A site rich in alanine, glycine and aliphatic side chains offers few charges to pair with, so a binder must fit small nonpolar surfaces and satisfy the backbone groups it buries. Here the site belongs to a DUF2513 domain-containing protein from Rhodobacterales, and the binder is an antibody Fv, numbered sequentially along each chain.

Target: MAAWQRDIDEIRKLLLEIEAGRGGYCTLPQAAAAAMMLPLDGCLPEAGARKLAYHLELLESAGFARFSRLAGGNWVVHGLTWAGHEFLDNIRCDNAWGAAKDRREALGGFSMAILAELARDLMRARAFAAGG

Starting design: VH: QVQLVQSGAEVKKPGSSVKVSCKASGYAFIYSETSWVRQAPGQGLEWIGGIDIKNDKTNYNAKFQGRVTITVDKSTTTAYMELSSLRSEDTAVYFCARDVFLVLGLGLDVWGQGTTVTVSS VL: DIQMTQSPSSLSASVGDRVTITCKASQSIKYVLAWYQQKPGKAPKFLIYAASKLASGVPDRFSGSGSGTDFTLTISSLQPEDFATYFCQQLLDDPKTFGQGTKLEIK

In silico complex, binder last:
């Protein structure tokens, strides 16, 4: 098991932010900014900065979003890929997402691909429901 | 209090080398990046290269690749730029500058005073 | 390499004028653009970052705008100390190229 665990709610949050036009992220920790005599506005504590960097790397490696990684932990957002849009559309609904997460936890976990398929299926079921 | 102080002016012959120093003070040098920029008389600014000090990673403008070496001495918080095989067209003012890492903000926020290098036969 | 083209290369203006300088990138640089002011014999001064954010201590008569490939520096009411050469720089990709400069002269 890897030292870091994917936070599925963080992934969803970041995808929504990027879709909404978020231009960039800063993963420079507050302590490093302070040591360089830089303003701290928008910088995170060490743990939060590392969590953000980890999830941005996951989005990039999964092919969901495109970035340019710049000095000082600056990530310039170019946007969601087609695959990123499709994944987000499958997990967008709060109720379907909540239900999919509950099933993942009850089963001891499964891949993000399976989670997205489950959320899509729950979304599909809602879309065809008479009272939906 | 944050400042960069460069070595003095140099007069060099074609074919020789020059090494310019840039002493940083007032901030944690190891977490920063340093860029080198030159300006020929009456001309614009030209990015030469830079160094990510913590990771010891250099990047150079391809125009200078093979002739430029950027190094740092962490114990003295000093960056160096060495340019070899000098030609008359290398006559310029050479600047060091600190790369700033603000939230969404990138730029060269603090500059050295410049070092004039004159290459003449 | 990303080419940065400034317009105009020089202009003359009077104190109190509104001045606009443009900078065009050969490909999208998103917001990763800085502006600098340079007076003769001096090092450049950091003016604007992220296309539109003022560096510390810069008067609010300076403003920047644009994203992608087209960027503008505006001085809303020119002051005597604003006569200088202005440079844009892209910092998205190496080499971190500058525009050729715009010399702003007193009329």
């Amino acid at each position: 098991m890897a030292a870091w665990q994917r936070d599925i709610d963080e992934i969803r949050k970041l995808l929504l932010e990027i879709e909404a036009g978020r231009g960039g992220y800063c993963t420079l920790p507050q302590a490093a900014a302070a040591a360089m005599m830089l303003p701290l506005d928008g910088c995170l504590p060490e743990a939060g900065a590392r969590k953000l960097a980890y999830h941005l790397e996951l989005l990039e490696s999964a092919g969901f979003a495109r970035f340019s990684r710049l000095a000082g932990g600056n990530w310039v957002v170019h946007g969601l890929t087609w695959a990123g849009h499709e994944f987000l559309d499958n997990i967008r609904c709060d109720n379907a997402w909540g239900a999919a997460k509950d099933r993942r936890e009850a089963l001891g976990g499964f891949s993000m691909a399976i989670l997205a398929e489950l959320a899509r299926d729950l979304m599909r079921a809602r879309a065809f429901a008479a009272g939906g | 209090q944050v400042q960069l102080v460069q070595s003095g002016a140099e007069v060099k012959k074609p074919g020789s080398s020059v090494k310019v120093s840039c002493k940083a003070s007032g901030y944690a040098f190891i977490y920063s990046e340093t860029s080198w920029v030159r300006q020929a008389p009456g001309q614009g600014l030209e990015w030469i290269g830079g160094i990510d000090i913590k990771n010891d990673k250099t990047n150079y403008n391809a125009k200078f690749q093979g002739r430029v070496t950027i190094t740092v001495d962490k114990s003295t918080t000093t960056a160096y730029m060495e340019l070899s095989s000098l030609r008359s067209e290398d006559t310029a003012v050479y600047f060091c500058a600190r790369d700033v890492f603000l939230v969404l903000g990138l730029g060269l926020d603090v500059w050295g005073q410049g070092t004039t290098v004159t290459v003449s036969s | 390499d990303i080419q940065m083209t400034q317009s105009p290369s020089s202009l003359s203006a009077s104190v109190g004028d509104r001045v606009t300088i443009t900078c065009k990138a050969s490909q999208s640089i998103k917001y990763v653009l800085a502006w600098y002011q340079q007076k003769p014999g001096k090092a450049p001064k950091f003016l604007i970052y992220a296309a539109s954010k003022l560096a510390s201590g810069v008067p609010d008569r300076f403003s920047g705008s644009g994203s992608g490939t087209d960027f503008t520096l505006t001085i809303s009411s020119l002051q005597p100390e604003d006569f200088a050469t202005y440079f844009c720089q892209q910092l998205l990709d190496d080499p971190k190229t500058f525009g050729q400069g715009t010399k702003l002269e007193i009329k």

Heavy-chain CDR-H1 meets the target helix at A35 and M36, CDR-H3 reaches across target C26 and L70, and light-chain CDR-L1 covers target V76. All structures and binding outcomes here are computed predictions, not measurements. Each mutant is made from the best design so far, the incumbent, and compared with it.

## Mutant 1

Heavy-chain V103G removes a side chain resting on target C26 and G42. Light-chain K30F replaces a lysine that touches target V76 and H78 and hydrogen-bonds to the V77 backbone. The mutant should bind far less avidly than the incumbent. No reliable pose emerges. Glycine may cost packing and loosen CDR-H3, but neither edit is isolated.

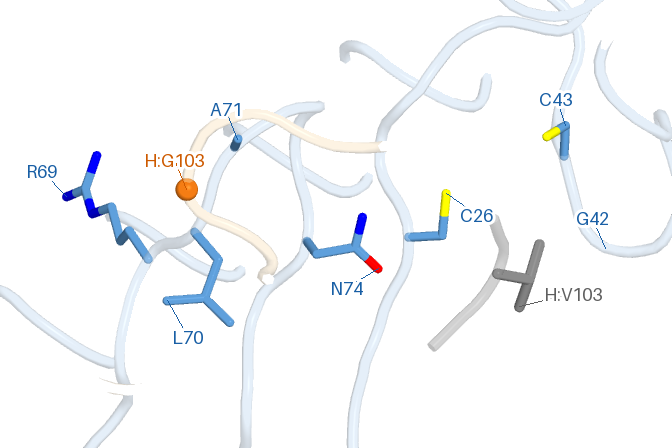
Heavy-chain V103G is overlaid on the incumbent's pose near target C26 and G42, with the old side chain gray, the new residue orange and the target blue. The close-ups each come from a single predicted structure, whose polar contacts are dashed; the discussion ignores those that don't recur across predictions.

## Mutant 2

Heavy-chain Y31L alters a contact with target A35 and M36, and heavy-chain L104Y one with G24 and Y25. Light-chain Y31I replaces a tyrosine that covers target G23 and V76 and hydrogen-bonds to the G23 backbone. Predicted binding strength shrinks. The placement is uncertain, so the loss of two tyrosine contacts is only a possible cause.

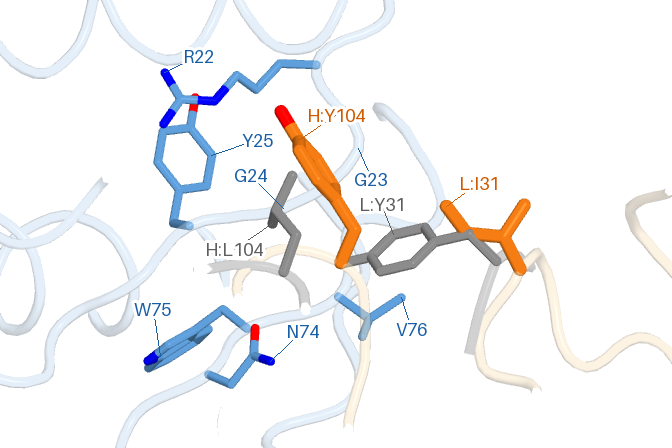
Heavy-chain L104Y and light-chain Y31I appear with target G23, G24, Y25 and V76.

## Mutant 3

Heavy-chain D109E lengthens an acid that grazes target L38, while light-chain L92F enlarges a side chain against target V76. Computed binding is much lower. The ring might crowd V76, but there is no dependable pose to confirm this.

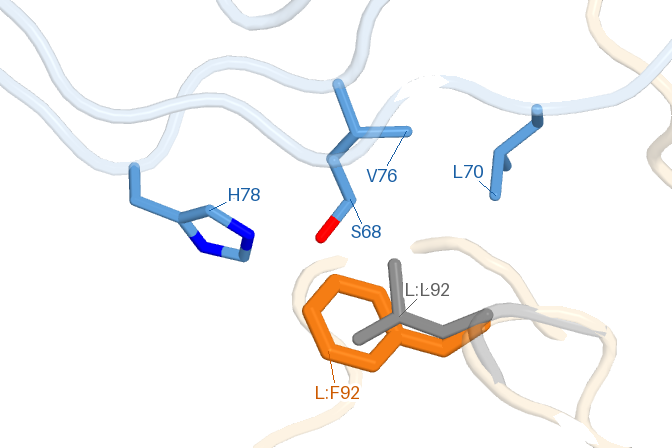
Light-chain L92F is overlaid on the incumbent's pose near target L70, V76 and H78.

## Mutant 4

Heavy-chain Y31S takes a ring from target A35 and M36, and light-chain Y31L takes another from G23 and V76. Predicted affinity worsens sharply. The model settles on no clear pose. As in mutant 2, both tyrosines are gone, suggesting that at least one ring matters.

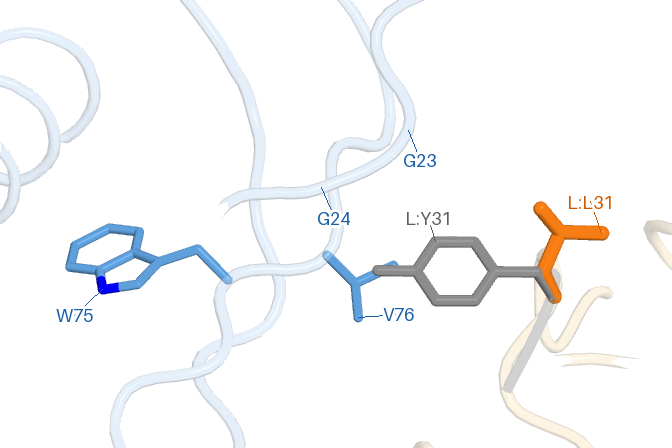
Light-chain Y31L is overlaid on the incumbent's pose beside target G23 and V76.

## Mutant 5

Heavy-chain V103G removes the valine at target C26 and G42, while light-chain K30L and Y31F replace hydrogen-bond donors to the target V77 and G23 backbones. Modelled binding worsens greatly. The geometry is again unresolved, but two large losses now share V103G, making it a suspect.

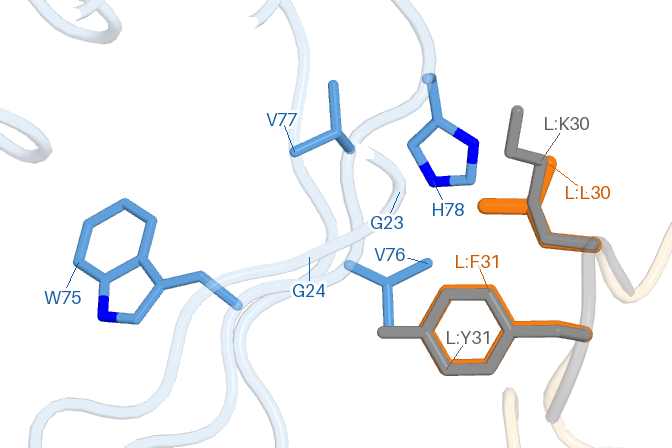
Light-chain K30L and Y31F are overlaid on the incumbent's pose near target G23, V76 and V77.

## Mutant 6

Heavy-chain L104F and L106N replace leucines, the first lying against target G24 and Y25, the second against L70. This mutant is expected to bind more avidly and becomes the incumbent. Heavy-chain F104 only brushes target G24 and N74, whereas N106 keeps the L70 contact and hydrogen-bonds to target N74 and the A71 backbone. The amide may suit this polar edge, although neighboring residues also repack and either edit could contribute.

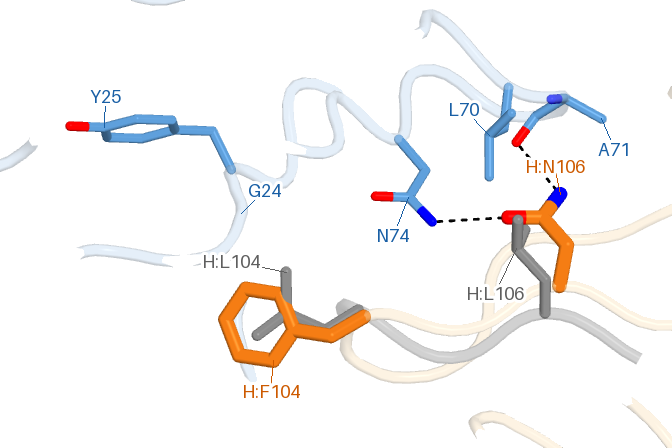
Heavy-chain L104F and L106N appear with target G24, L70, A71 and N74.

## Mutant 7

Heavy-chain A28M enlarges a residue sharing a backbone hydrogen bond with target A35. Heavy-chain E33M and D109W replace acids that touch target A71 and graze L38, respectively. Computed binding strength shrinks markedly. The methionines retain packing and the tryptophan reaches target P39, but the backbone bond disappears and heavy-chain Y27 leaves target M36. Added bulk may displace CDR-H1 from the helix.

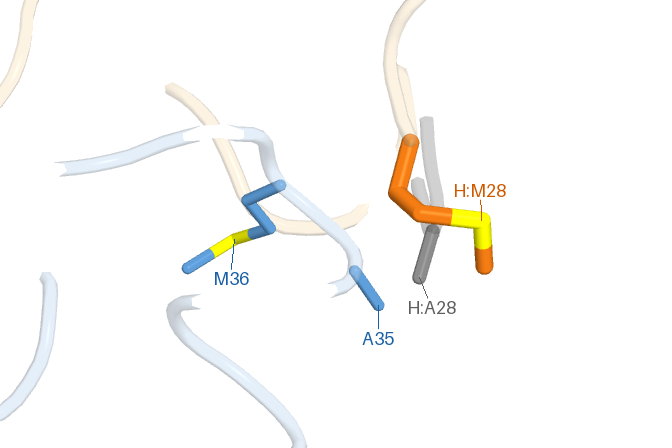
Heavy-chain A28M appears beside target A35 and M36.

## Mutant 8

Heavy-chain R98L removes a hydrogen-bond donor to the target M36 backbone, and heavy-chain F101W enlarges a ring against target C26, G72 and N74. Predicted binding is lower. The tryptophan meets target L28, M36, A71 and G72, but the leucine finds no lasting partner. The new packing may not repay the lost arginine bond.

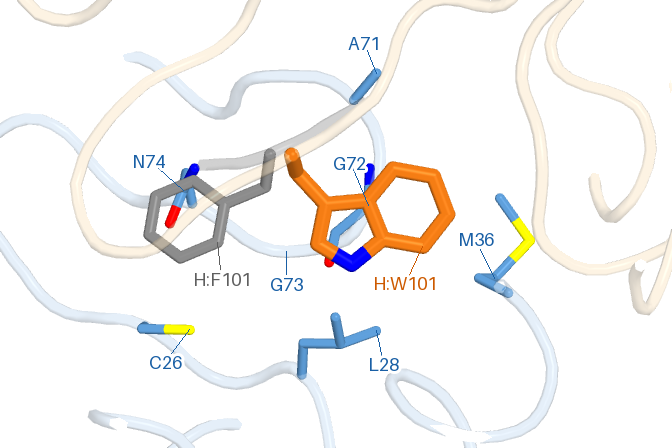
Heavy-chain F101W appears among target L28, M36, A71 and G72.

## Mutant 9

Heavy-chain A28I puts a branched side chain at target A35, and heavy-chain F104L restores leucine where the ring brushes target G24 and N74. Modelled affinity worsens. Leucine fits against target G24, Y25 and C26, while isoleucine touches A35 without the backbone bond. Both enlargements of heavy-chain A28 lose that bond, suggesting limited room.

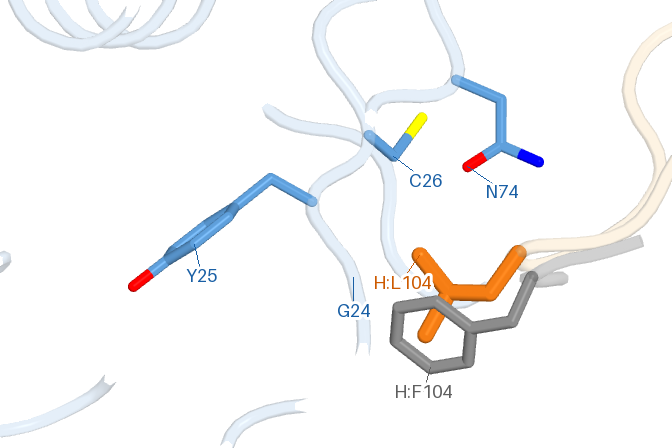
Heavy-chain F104L appears with target G24, Y25 and C26.

## Mutant 10

Heavy-chain I30T changes a residue without a stable contact, E33T one touching target A71, and N106G the amide bonded to target A71 and N74. Predicted binding roughly holds, and the incumbent stays. The threonines make little or no contact and glycine loses both bonds, but heavy-chain F101 shifts onto target L70 and A71. Repacking may compensate, so the amide seems dispensable here.

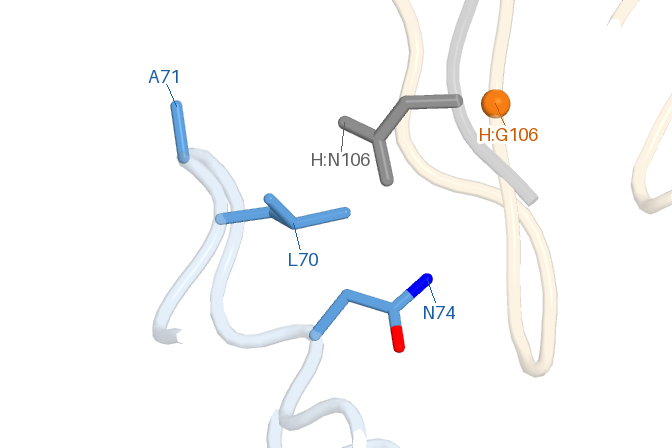
Heavy-chain N106G appears with target L70, A71 and N74.

## Mutant 11

Heavy-chain Y31F removes the hydroxyl from a ring against target A32 and M36, and heavy-chain E33R reverses a charge beside target A71. The mutant is predicted to bind far less avidly. The pose changes, with phenylalanine retaining only target M36 and arginine skimming L70. Either the missing hydroxyl or the long cation could unsettle the fit.

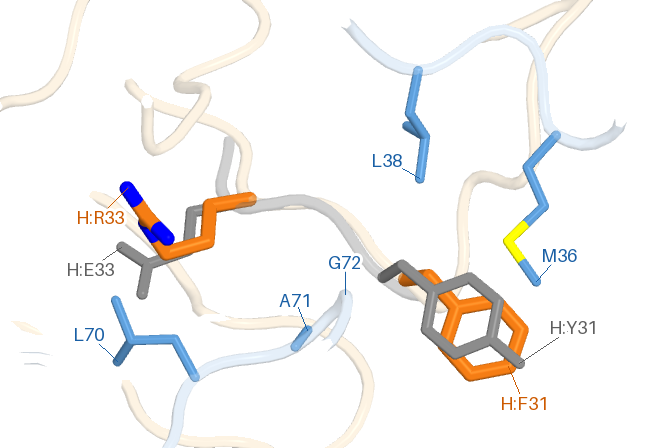
Heavy-chain Y31F and E33R appear near target M36 and L70, with the incumbent overlaid on the new pose.

## Mutant 12

Heavy-chain F101R replaces the ring at target C26, G72 and N74, and heavy-chain L102G removes a side chain touching target P39. Light-chain Y31I replaces the tyrosine at target G23 and V76. Expected binding strength shrinks greatly. Arginine keeps the ring's partners and hydrogen-bonds to the target G72 backbone, but glycine merely grazes N74 and isoleucine disengages. Lost packing, loop flexibility and charge burial are all plausible costs.

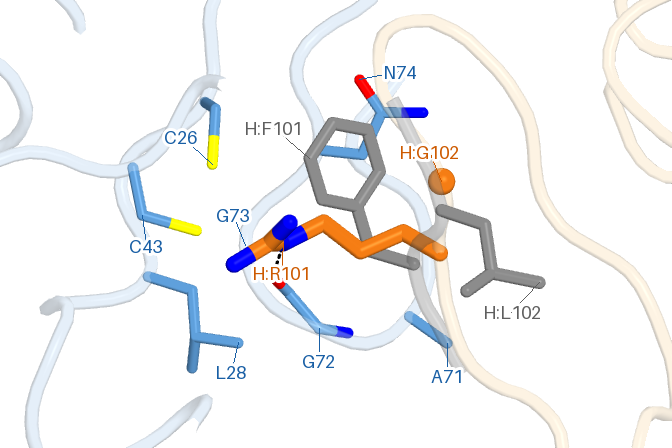
Heavy-chain F101R and L102G appear with target C26, L28, G72 and N74.

## Mutant 13

Heavy-chain Y27I replaces a ring on target M36, and heavy-chain F104R one lightly touching target G24 and N74. Computed binding is lower. Isoleucine scarcely reaches target A35 and arginine has no consistent contact, so reduced nonpolar packing is a likely cause.

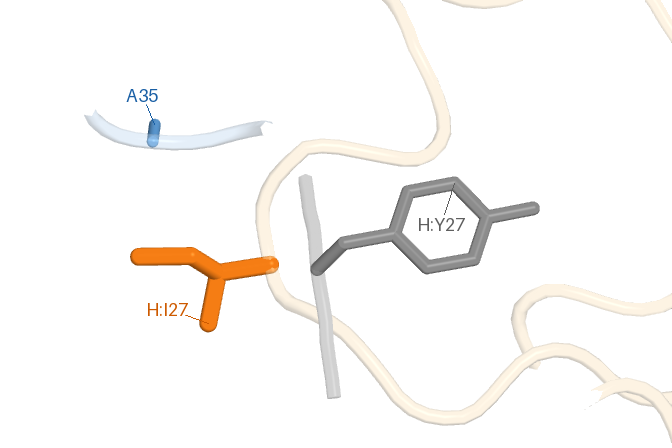
Heavy-chain Y27I appears near target A35, with the incumbent overlaid on the new pose.

## Mutant 14

Heavy-chain D99L replaces an acid against target A71. Light-chain K30F replaces the lysine that touches target V76 and bonds to the V77 backbone. Predicted affinity improves, and both edits carry forward. Leucine only grazes A71, while phenylalanine covers target V76 and H78, and heavy-chain F101 moves onto target L28, M36 and A71. Shedding two charges may make burial cheaper. The result also points toward V103G as the liability in mutant 1.

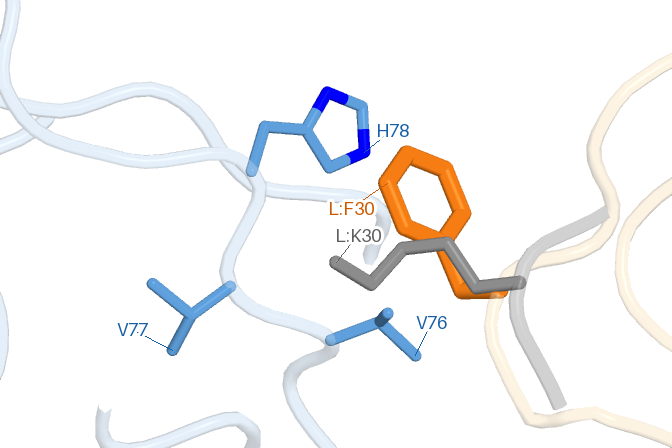
Light-chain K30F appears with target V76, V77 and H78.

## Mutant 15

Heavy-chain E33D shortens an acid now grazing target A71, and heavy-chain F101P replaces the ring against target L28, M36, A71 and G72. Light-chain Y31F removes the hydroxyl bonded to target G23. Modelled binding improves, giving a new incumbent. Proline retains target L28, M36 and G72, phenylalanine covers G23 and V76, and aspartate remains peripheral. Proline may preorganize CDR-H3, though its contribution is not isolated.

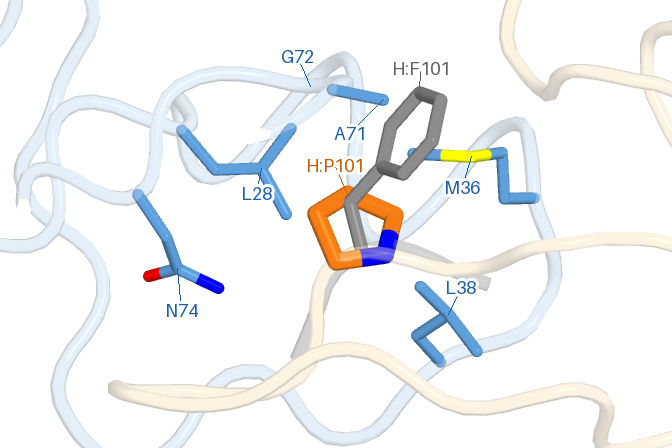
Heavy-chain F101P appears among target L28, M36 and G72.

## Mutant 16

Heavy-chain L102S changes a residue now making a backbone hydrogen bond to target N74. Heavy-chain N106I replaces the amide at target L70, A71 and N74. The mutant is expected to bind far less avidly. Serine makes only glancing contacts, isoleucine keeps just L70, and heavy-chain F104 also loses its backbone bond to N74. Since glycine at heavy-chain 106 is tolerated in mutant 10, wider disruption of the loop is a likelier cause than amide loss alone.

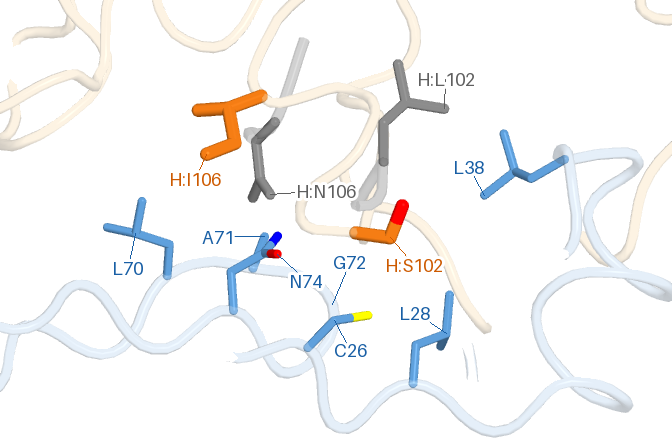
Heavy-chain L102S and N106I appear with target L28, L70, A71 and N74.

## What the predictions favor

Mutant 15 is the best design, carrying heavy-chain E33D, D99L, F101P, L104F and L106N with light-chain K30F and Y31F. It is predicted to bind far better than the starting design, with moderate confidence in its interface.

Final design: VH: QVQLVQSGAEVKKPGSSVKVSCKASGYAFIYSDTSWVRQAPGQGLEWIGGIDIKNDKTNYNAKFQGRVTITVDKSTTTAYMELSSLRSEDTAVYFCARLVPLVFGNGLDVWGQGTTVTVSS VL: DIQMTQSPSSLSASVGDRVTITCKASQSIFFVLAWYQQKPGKAPKFLIYAASKLASGVPDRFSGSGSGTDFTLTISSLQPEDFATYFCQQLLDDPKTFGQGTKLEIK

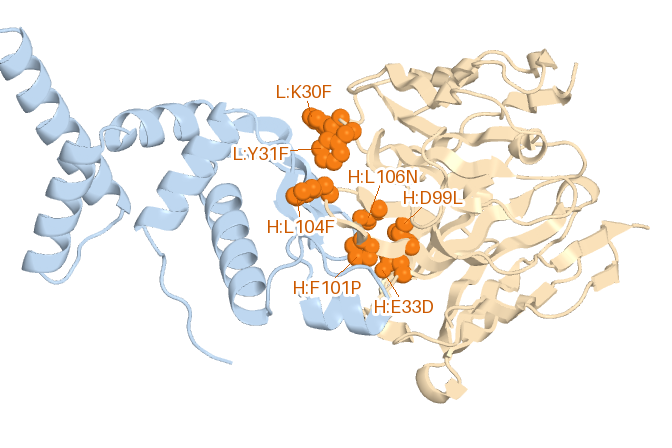
The final complex shows the target in pale blue, the binder in pale orange and the changed side chains as orange spheres.

Along the target helix, the predictions favor heavy-chain Y27 and Y31 against M36, a small residue at heavy-chain 28 to preserve the backbone bond with A35, and heavy-chain R98 as a donor to the M36 backbone.

In the center, they favor a largely nonpolar CDR-H3, with heavy-chain V100 on target L38, P101 on L28 and M36, V103 on C26, and F104 on G24 and Y25. Hydrogen bonds from the heavy-chain 102 and 104 backbones and from N106 converge on target N74. Over target G23, V76 and H78, aromatic rings suit light-chain 30 and 31, even without the original hydrogen bonds.

The predictions disfavor designs with bulk at heavy-chain 28, glycine at 103, glycine or serine at 102, or arginine at 33, 101 or 104, as well as those losing the ring at position 31 of either chain. Because every mutant combines edits, each preference remains an inference.